# A nanobody against bacterial cytidine deaminase, substitution by substitution

Target, a bacterial cytidine deaminase: MSLDELKAAAVAMLDRAYCPYSHFPVGAAVECTDGTVFTGCNIENAVYPVGTCAERTAMGKAISEGHRDFVRIVIAGRSEDYCYPCGMCRQFMKEFAPEMQVICLNGKGEAKELTLRELLPYGFDSTFLPGEQ

Starting nanobody (VHH): QVQLVESGGGLVQAGGSLRLSCAASGSTEISGLMGWYRQAPGKQRDFLAVISRSGFTLYADSVKGRFTISRDNAKNTAYLQMNSLKVEDTAVYYCAAFRPDREPKYYWGQGTQVTVSS

Predicted complex (target, then binder):
């Protein structure tokens, strides 16, 4: 799938977001190493920590279907600035794909291409856990 | 059971304008995201634009400012207004619909020829 097609897939999910509290829809599309694509939207909850971001929704679907190797993710939002992933989503992505390309769209459809390493420098991972030798 | 029917192609002089239409029918899920691609002879199919049901648009850099995508949700129809046409815009133009739910996949129309003469 081309980058433009991946962007379109993320944008398609904006219309499905459940965001009655923030009114801020987010869509995501993650591409696996075998070319398979999974999409997701944010799913809010009145108890905000219970909600699930678009990125984790897309990757959660992929992992649940046996795909754990990711190349890139597109994140689409309608705000003027680029739709960067929150810190929890950056940590979630690092667990599976520390070198992932992260493409953030703004409300004009402009793209900013980043790496997860740029988004989460000095991130925590399993190398800090006891017994990881 | 998704059907996409393009219309509005033809011959036009460079600098001219043309409006393409794509009527979608079949499954109720197909109206989520609609778009346009083109394929010139001997080249790969190129992305042009997409529009969501709520009106969010994306454009390829090559056509931004010259092409405008719009849609009429009541008619399940997408439109591509093409202005300031150039000879390099000559291609077969395809309507596309994206179905994200079960098998995220594009569905294609049969295409309509656009020829831009100098």
């Amino acid at each position: 799938m081309s980058l433009d097609e991946l962007k379109a897939a993320a944008v398609a999910m904006l219309d499905r977001a459940y965001c009655p509290y923030s009114h801020f829809p987010v869509g995501a599309a993650v591409e696996c190493t075998d070319g398979t694509v999974f999409t997701g939207c944010n799913i809010e909850n009145a108890v905000y920590p219970v909600g699930t971001c678009a990125e984790r929704t897309a990757m959660g679907k992929a992992i649940s279907e046996g795909h754990r190797d990711f190349v890139r993710i597109v994140i689409a939002g309608r705000s003027e600035d680029y739709c960067y992933p929150c810190g929890m989503c950056r940590q979630f992505m690092k667990e599976f794909a520390p070198e992932m390309q992260v493409i953030c769209l703004n409300g004009k459809g402009e793209a900013k291409e980043l790496t997860l390493r740029e988004l989460l420098p000095y991130g925590f991972d399993s190398t800090f856990l006891p017994g990881e030798q | 059971q998704v059907q996409l029917v393009e219309s509005g192609g033809g011959l036009v002089q460079a600098g001219g304008s043309l409006r393409l239409s794509c009527a979608a029918s079949g499954s109720t899920e197909i109206s989520g995201l609609m778009g346009w691609y083109r394929q010139a002879p001997g080249k790969q199919r190129d992305f042009l634009a997409v529009i969501s049901r709520s009106g969010f648009t994306l454009y390829a850099d090559s056509v931004k400012g010259r092409f405008t995508i719009s849609r009429d949700n009541a008619k399940n129809t997408a439109y591509l207004q093409m202005n300031s046409l150039k000879v390099e815009d000559t291609a077969v133009y395809y309507c596309a619909a994206f179905r994200p739910d079960r098998e995220p996949k594009y569905y294609w129309g049969q295409g309509t020829q656009v020829t831009v003469s100098s």

The site centred on the target's N-terminal helix, from D4 to R16, and the neighbouring loops carrying R78, G107 and G109. The helix presented small hydrophobic residues (A8, A9, V11, A12) between charged ends. Binder L33, V50 and F98 covered the alanines, framework residues F47 and Y37 met the acidic start of the helix, and CDR2 reached across to the loops.

All structures and outcomes here came from a structural model, so they are plausible predictions that have not been checked by experiment. Numbering is sequential along each chain and follows no antibody scheme. Each round was built on, and compared with, the best design so far, called the parent.

## CDR1 and CDR2 along the helix

Round 1 combined S54V and L58M in CDR2. Binder S54 had hydrogen-bonded to target D15 and R78, while L58 had rested against K7, V11 and G109. The variant scored below the parent and was dropped. V54 merely touched D15, and M58 kept only G109, although binder P104 picked up target V37. Valine has no hydroxyl to offer those charged side chains, which may explain the decline, but the reduced packing at 58 could equally have contributed.

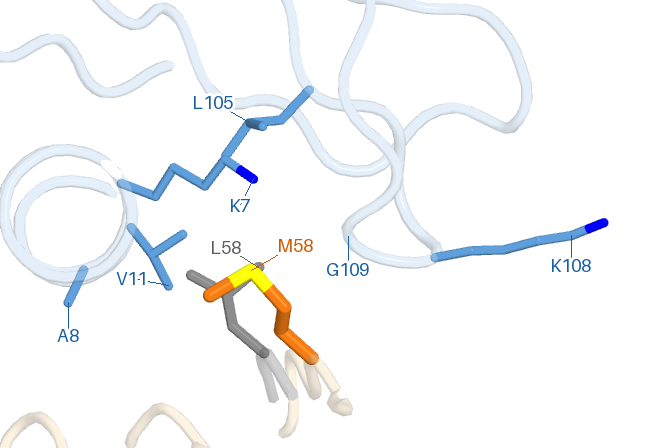
Binder L58M beside target K7, A8, V11 and G109, with the old side chain in gray, the new one in orange and target residues in blue. Only one of the repeated predictions is pictured each time, with dashes for its possible hydrogen bonds; the text goes by what most predictions agree on, which may be fewer bonds.

Round 2 made L33D in CDR1, where the leucine had covered target A8 and A12. Predicted binding was far weaker, and the model could not place the nanobody with confidence. A likely cause was that alanine methyl groups offer a buried carboxylate nothing in return for the water it loses.

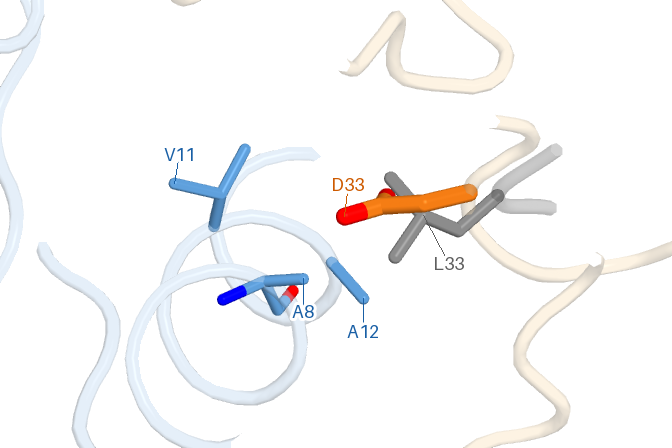
Binder L33D with target A8, V11 and A12.

In round 3, R53M replaced a CDR2 arginine whose backbone had hydrogen-bonded to target D15. The variant scored about level with the parent, which stayed in place. M53 made the same backbone bond, suggesting that the side chain mattered little here. Elsewhere, binder R102 gained a salt bridge to target E65 and P104 met V37, without any net benefit.

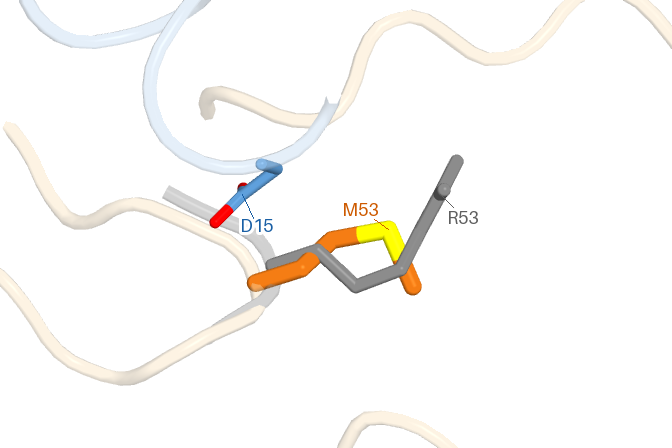
Binder R53M next to target D15.

Round 4 paired F56L with L58A. Binder F56 had spanned target V11 and L14 on the helix and R78 and G107 in the loops, with L58 alongside on K7, V11 and G109. This was a far poorer predicted binder, and no reliable pose emerged. Shrinking both side chains probably removed too much of CDR2's hydrophobic surface, though their separate shares could not be told apart.

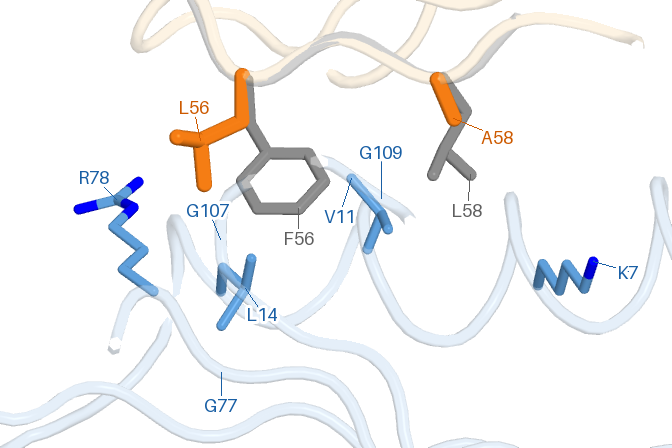
The F56L, L58A variant laid onto the parent's pose, with target K7, V11, L14, R78, G107 and G109.

## CDR3 and the helix face

Round 5 introduced Y106K in CDR3, where the tyrosine had lain against target E5. The variant was predicted to bind better and became the parent. K106 formed a salt bridge with E5, while binder F98 lost touch with target A12. A flexible, positively charged side chain plausibly suited the acidic start of the helix better than an aromatic ring did.

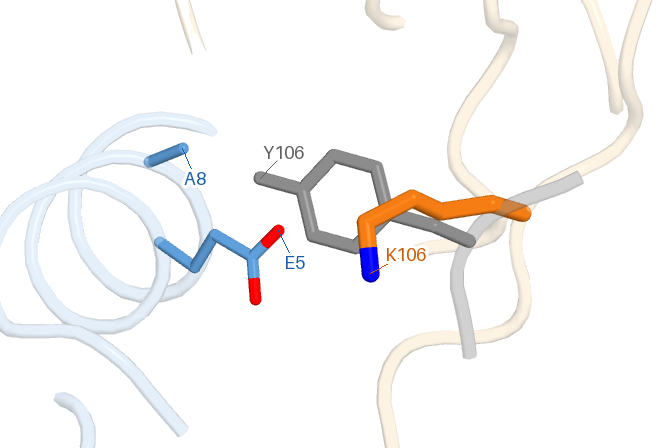
Binder Y106K with target E5 and A8.

Round 6 tried V50E in CDR2 together with P100Y in CDR3. In the parent, V50 had sat on target A8 and P100 on A12. The pair scored far below that parent and was discarded. With no dependable pose to inspect, the cause remained uncertain. Placing a charge against A8 was the natural suspect, by analogy with L33D, but the tyrosine was never tested alone.

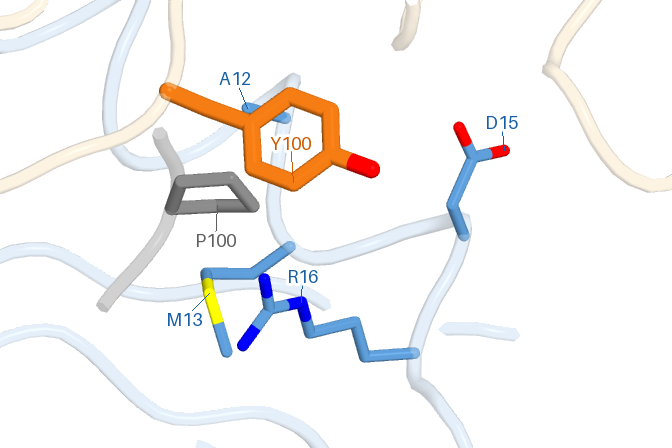
Binder P100Y near target A12, M13, D15 and R16.

Round 7 made P100F by itself, again replacing the proline that had touched target A12. Predicted binding was stronger, and the substitution was carried forward with K106. F100 lay against target M1, A8 and A9. Binder S54 added a backbone hydrogen bond to D15 and K106 packed against E5, while F98 gave up contact with A8. The ring probably helped by covering nonpolar surface that proline could not reach. It also showed that an aromatic residue could fit at this position.

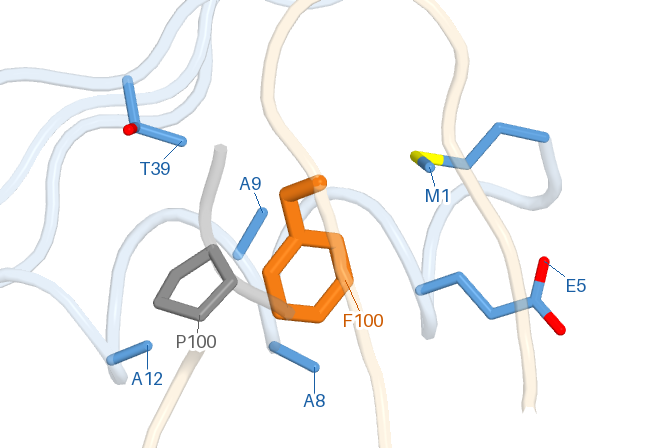
Binder P100F, with the old binder laid onto the new pose, among target M1, E5, A8, A9, A12 and T39.

## The alanine patch and the neighbouring strand

Round 8 brought L33M and R102Y. Binder L33 had still covered target A8 and A12. R102, in CDR3, had made a backbone-to-backbone hydrogen bond with V37 on a target strand, leaned on F38 and E65, and formed a salt bridge with the latter. The result was a poorer predicted binder, so the parent stood. M33 kept the alanine contacts, but Y102 only grazed V37, and binder F100 lost target M1. That pattern pointed to the loss of the arginine, although a cost from methionine could not be excluded.

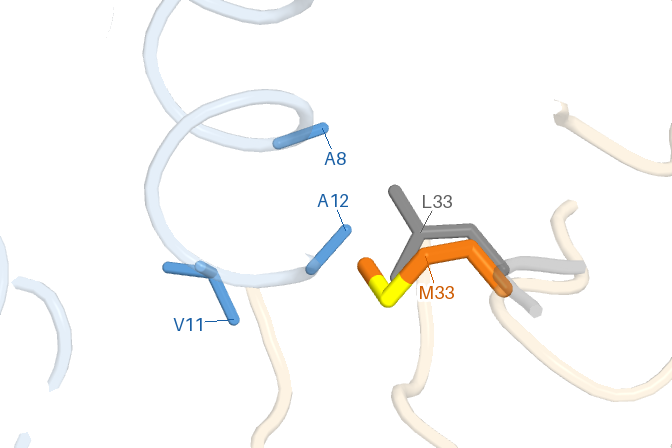
Binder L33M with target A8, V11 and A12.

Round 9 changed the same leucine over target A8 and A12, this time as L33Y. The variant was predicted to bind far worse, and its position on the target was left unresolved. Tyrosine was probably too bulky for a spot so close to the helix, and its hydroxyl may have lacked a partner. Together with L33D, this suggested a preference for a medium-sized aliphatic side chain.

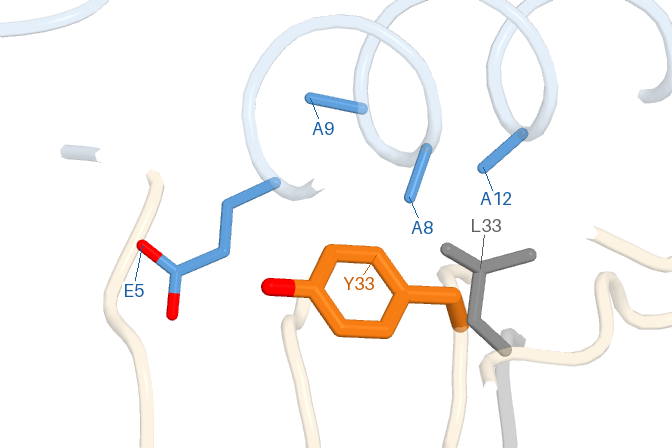
Binder L33Y facing target E5, A8, A9 and A12.

Round 10 tested D101Q in CDR3. This aspartate had paired with target R16 in the starting design, but in the current parent it had hydrogen-bonded to the backbone and side chain of T39 and formed a salt bridge with K61. The variant scored below the parent and was not kept. Q101 left those partners and only brushed R16. Binder S54 also lost its backbone bond to D15, and F100 lost M1. Losing the hold on the strand may have loosened the wider interface.

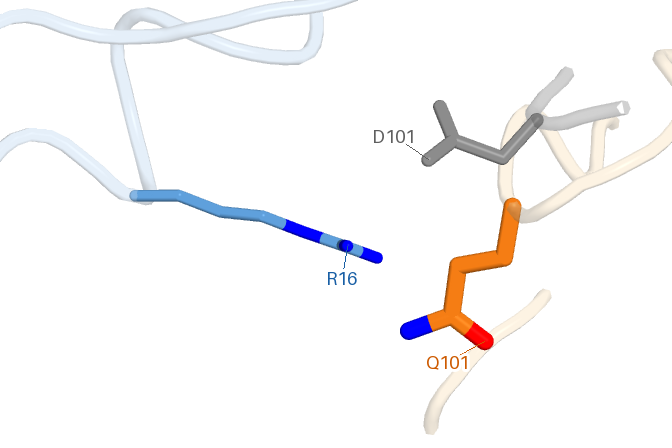
Binder D101Q near target R16, with the old binder laid onto the new pose.

Round 11 exchanged two leucines for their isomer, as L33I and L58I. Binder L33 had touched target A8 and A12, and L58 had touched K7, A8, V11 and G109. The pair scored above the parent and replaced it. I33 retained the alanines, whereas I58 kept only K7, so the contacts did not explain the gain. Isoleucine's β-branch may have suited the local backbone while preserving hydrophobicity, but neither substitution could be credited alone.

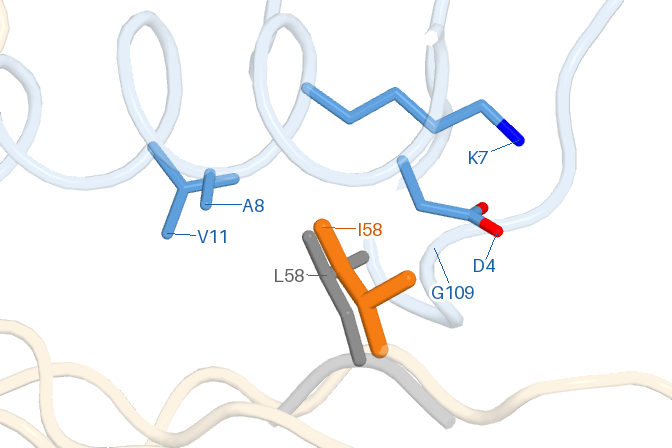
Binder L58I with target D4, K7, A8, V11 and G109.

## Either side of the helix

Round 12 made P104V in CDR3, where the proline had nestled against target M1 and V37. Predicted binding was much weaker. V104 kept those contacts and even added a backbone hydrogen bond with V37, but the nanobody shifted. Binder I58 gained target D4 and A8, and F98 gained M1, while S54 lost its bond to R78 and F56 came away from L14 and R78. Proline's rigidity had probably held CDR3 in a shape that let CDR2 stay seated across the helix, something the new contacts did not make up for.

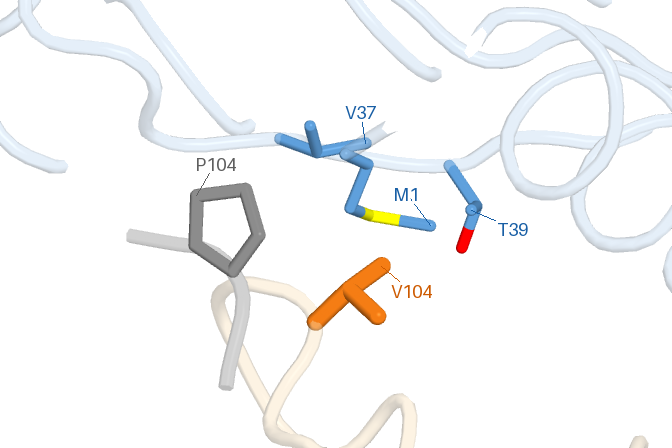
Binder P104V with target M1, V37 and T39, the old binder laid onto the new pose.

Round 13 tried F56V, replacing the CDR2 ring that had contacted target V11, L14, R78, G107 and G109. It scored far below the parent. V56 reached only V11, and although binder F100 gained A12, D101 lost its bonds to T39 and K61. Valine was apparently too short to bridge the helix and loops. This single substitution supported the reading of round 4, that hydrophobicity at 56 needed to come with size.

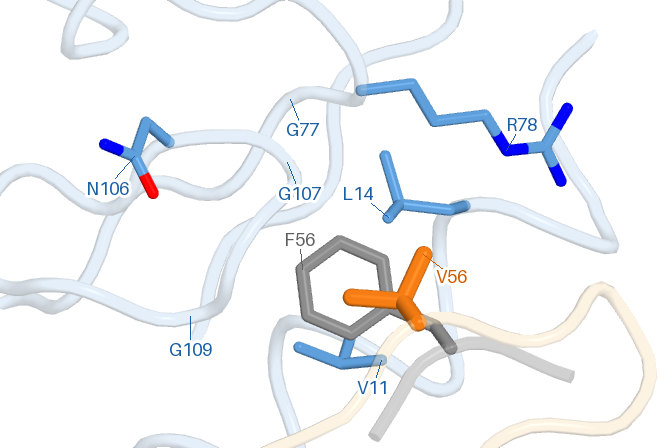
Binder F56V among target V11, L14, R78, G107 and G109.

Round 14 placed S31V in CDR1, at a serine that had made only glancing contact with target A12. The variant was predicted to bind worse and was set aside. V31 found no consistent partner, binder Y37 lost a hydrogen bond to target E5, and D101 lost its bonds to T39. The effect seemed indirect, perhaps through a change in the shape of CDR1.

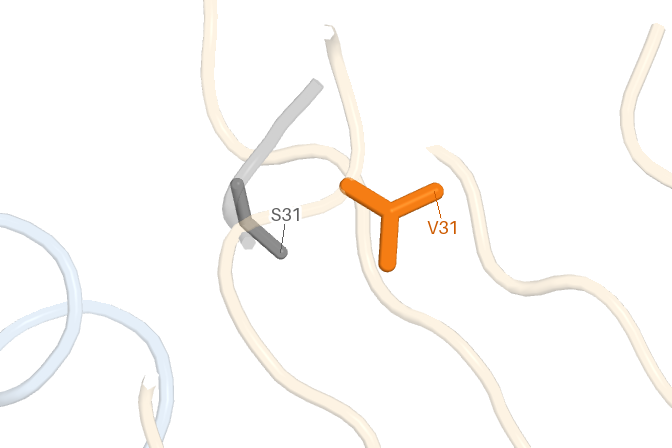
Binder S31V, with the old binder laid onto the new pose and no target residue near enough to draw.

Round 15 repeated D101Q, now on the parent containing I33 and I58. Binder D101 had again held target T39 and K61. Predicted binding was essentially unchanged, and the parent was retained. Q101 lost the K61 salt bridge but this time preserved the hydrogen bonds to T39, while binder R102 added packing against E65. Set beside round 10, this suggested that holding T39 mattered more than the charge, and that glutamine's ability to do so depended on the rest of the design.

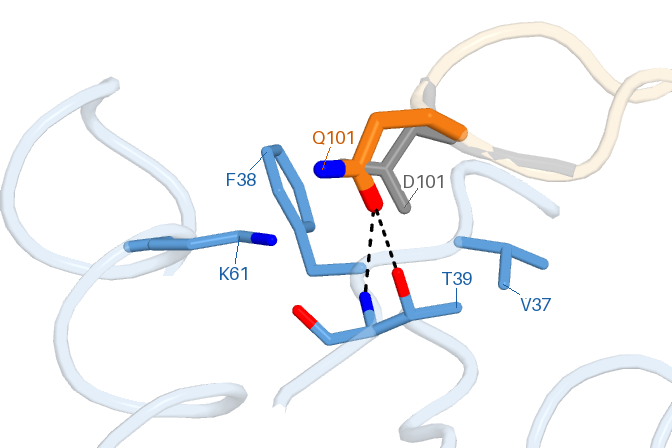
Binder D101Q with target V37, F38, T39 and K61.

## The whole interface

The best design came from round 11 and carried L33I, L58I, P100F and Y106K. It was a far better predicted binder than the starting nanobody, with a confidently modelled interface.

Final sequence: QVQLVESGGGLVQAGGSLRLSCAASGSTEISGIMGWYRQAPGKQRDFLAVISRSGFTIYADSVKGRFTISRDNAKNTAYLQMNSLKVEDTAVYYCAAFRFDREPKKYWGQGTQVTVSS

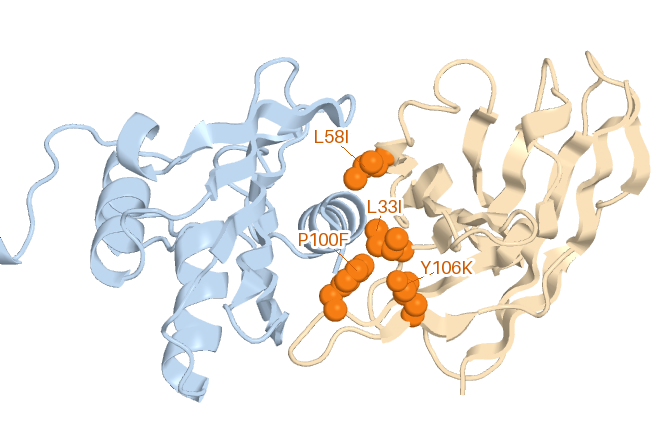
The final complex, with the target in pale blue, the binder in pale orange and the side chains changed from the start as orange spheres.

Over the middle of the target helix, the predictions favored a close-fitting nonpolar surface: binder I33 on A8 and A12, V50 on A8, and F100 across M1, A8 and A9. In CDR2 they favored the large ring of F56 between the helix and loops. The best design flanked it with the S54 hydroxyl on target D15 and R78, and with I58 on K7, though neither position was varied alone.

Around that core, they favored complementary polar groups. Binder K106 and Y37 met target E5, R102 paired with E65 while its backbone bonded to V37, and position 101 supplied hydrogen bonds to T39. Proline at 104 appeared to preserve the pose, whereas position 53, which bonded through its backbone, tolerated methionine.

The predictions argued against an acidic side chain over the target's alanines, a bulky ring at binder position 33, a smaller residue at 56, and valine in place of S31 or P104. Several of these disturbed distant parts of the interface, so a substitution was best judged by whether CDR2 and CDR3 both stayed seated.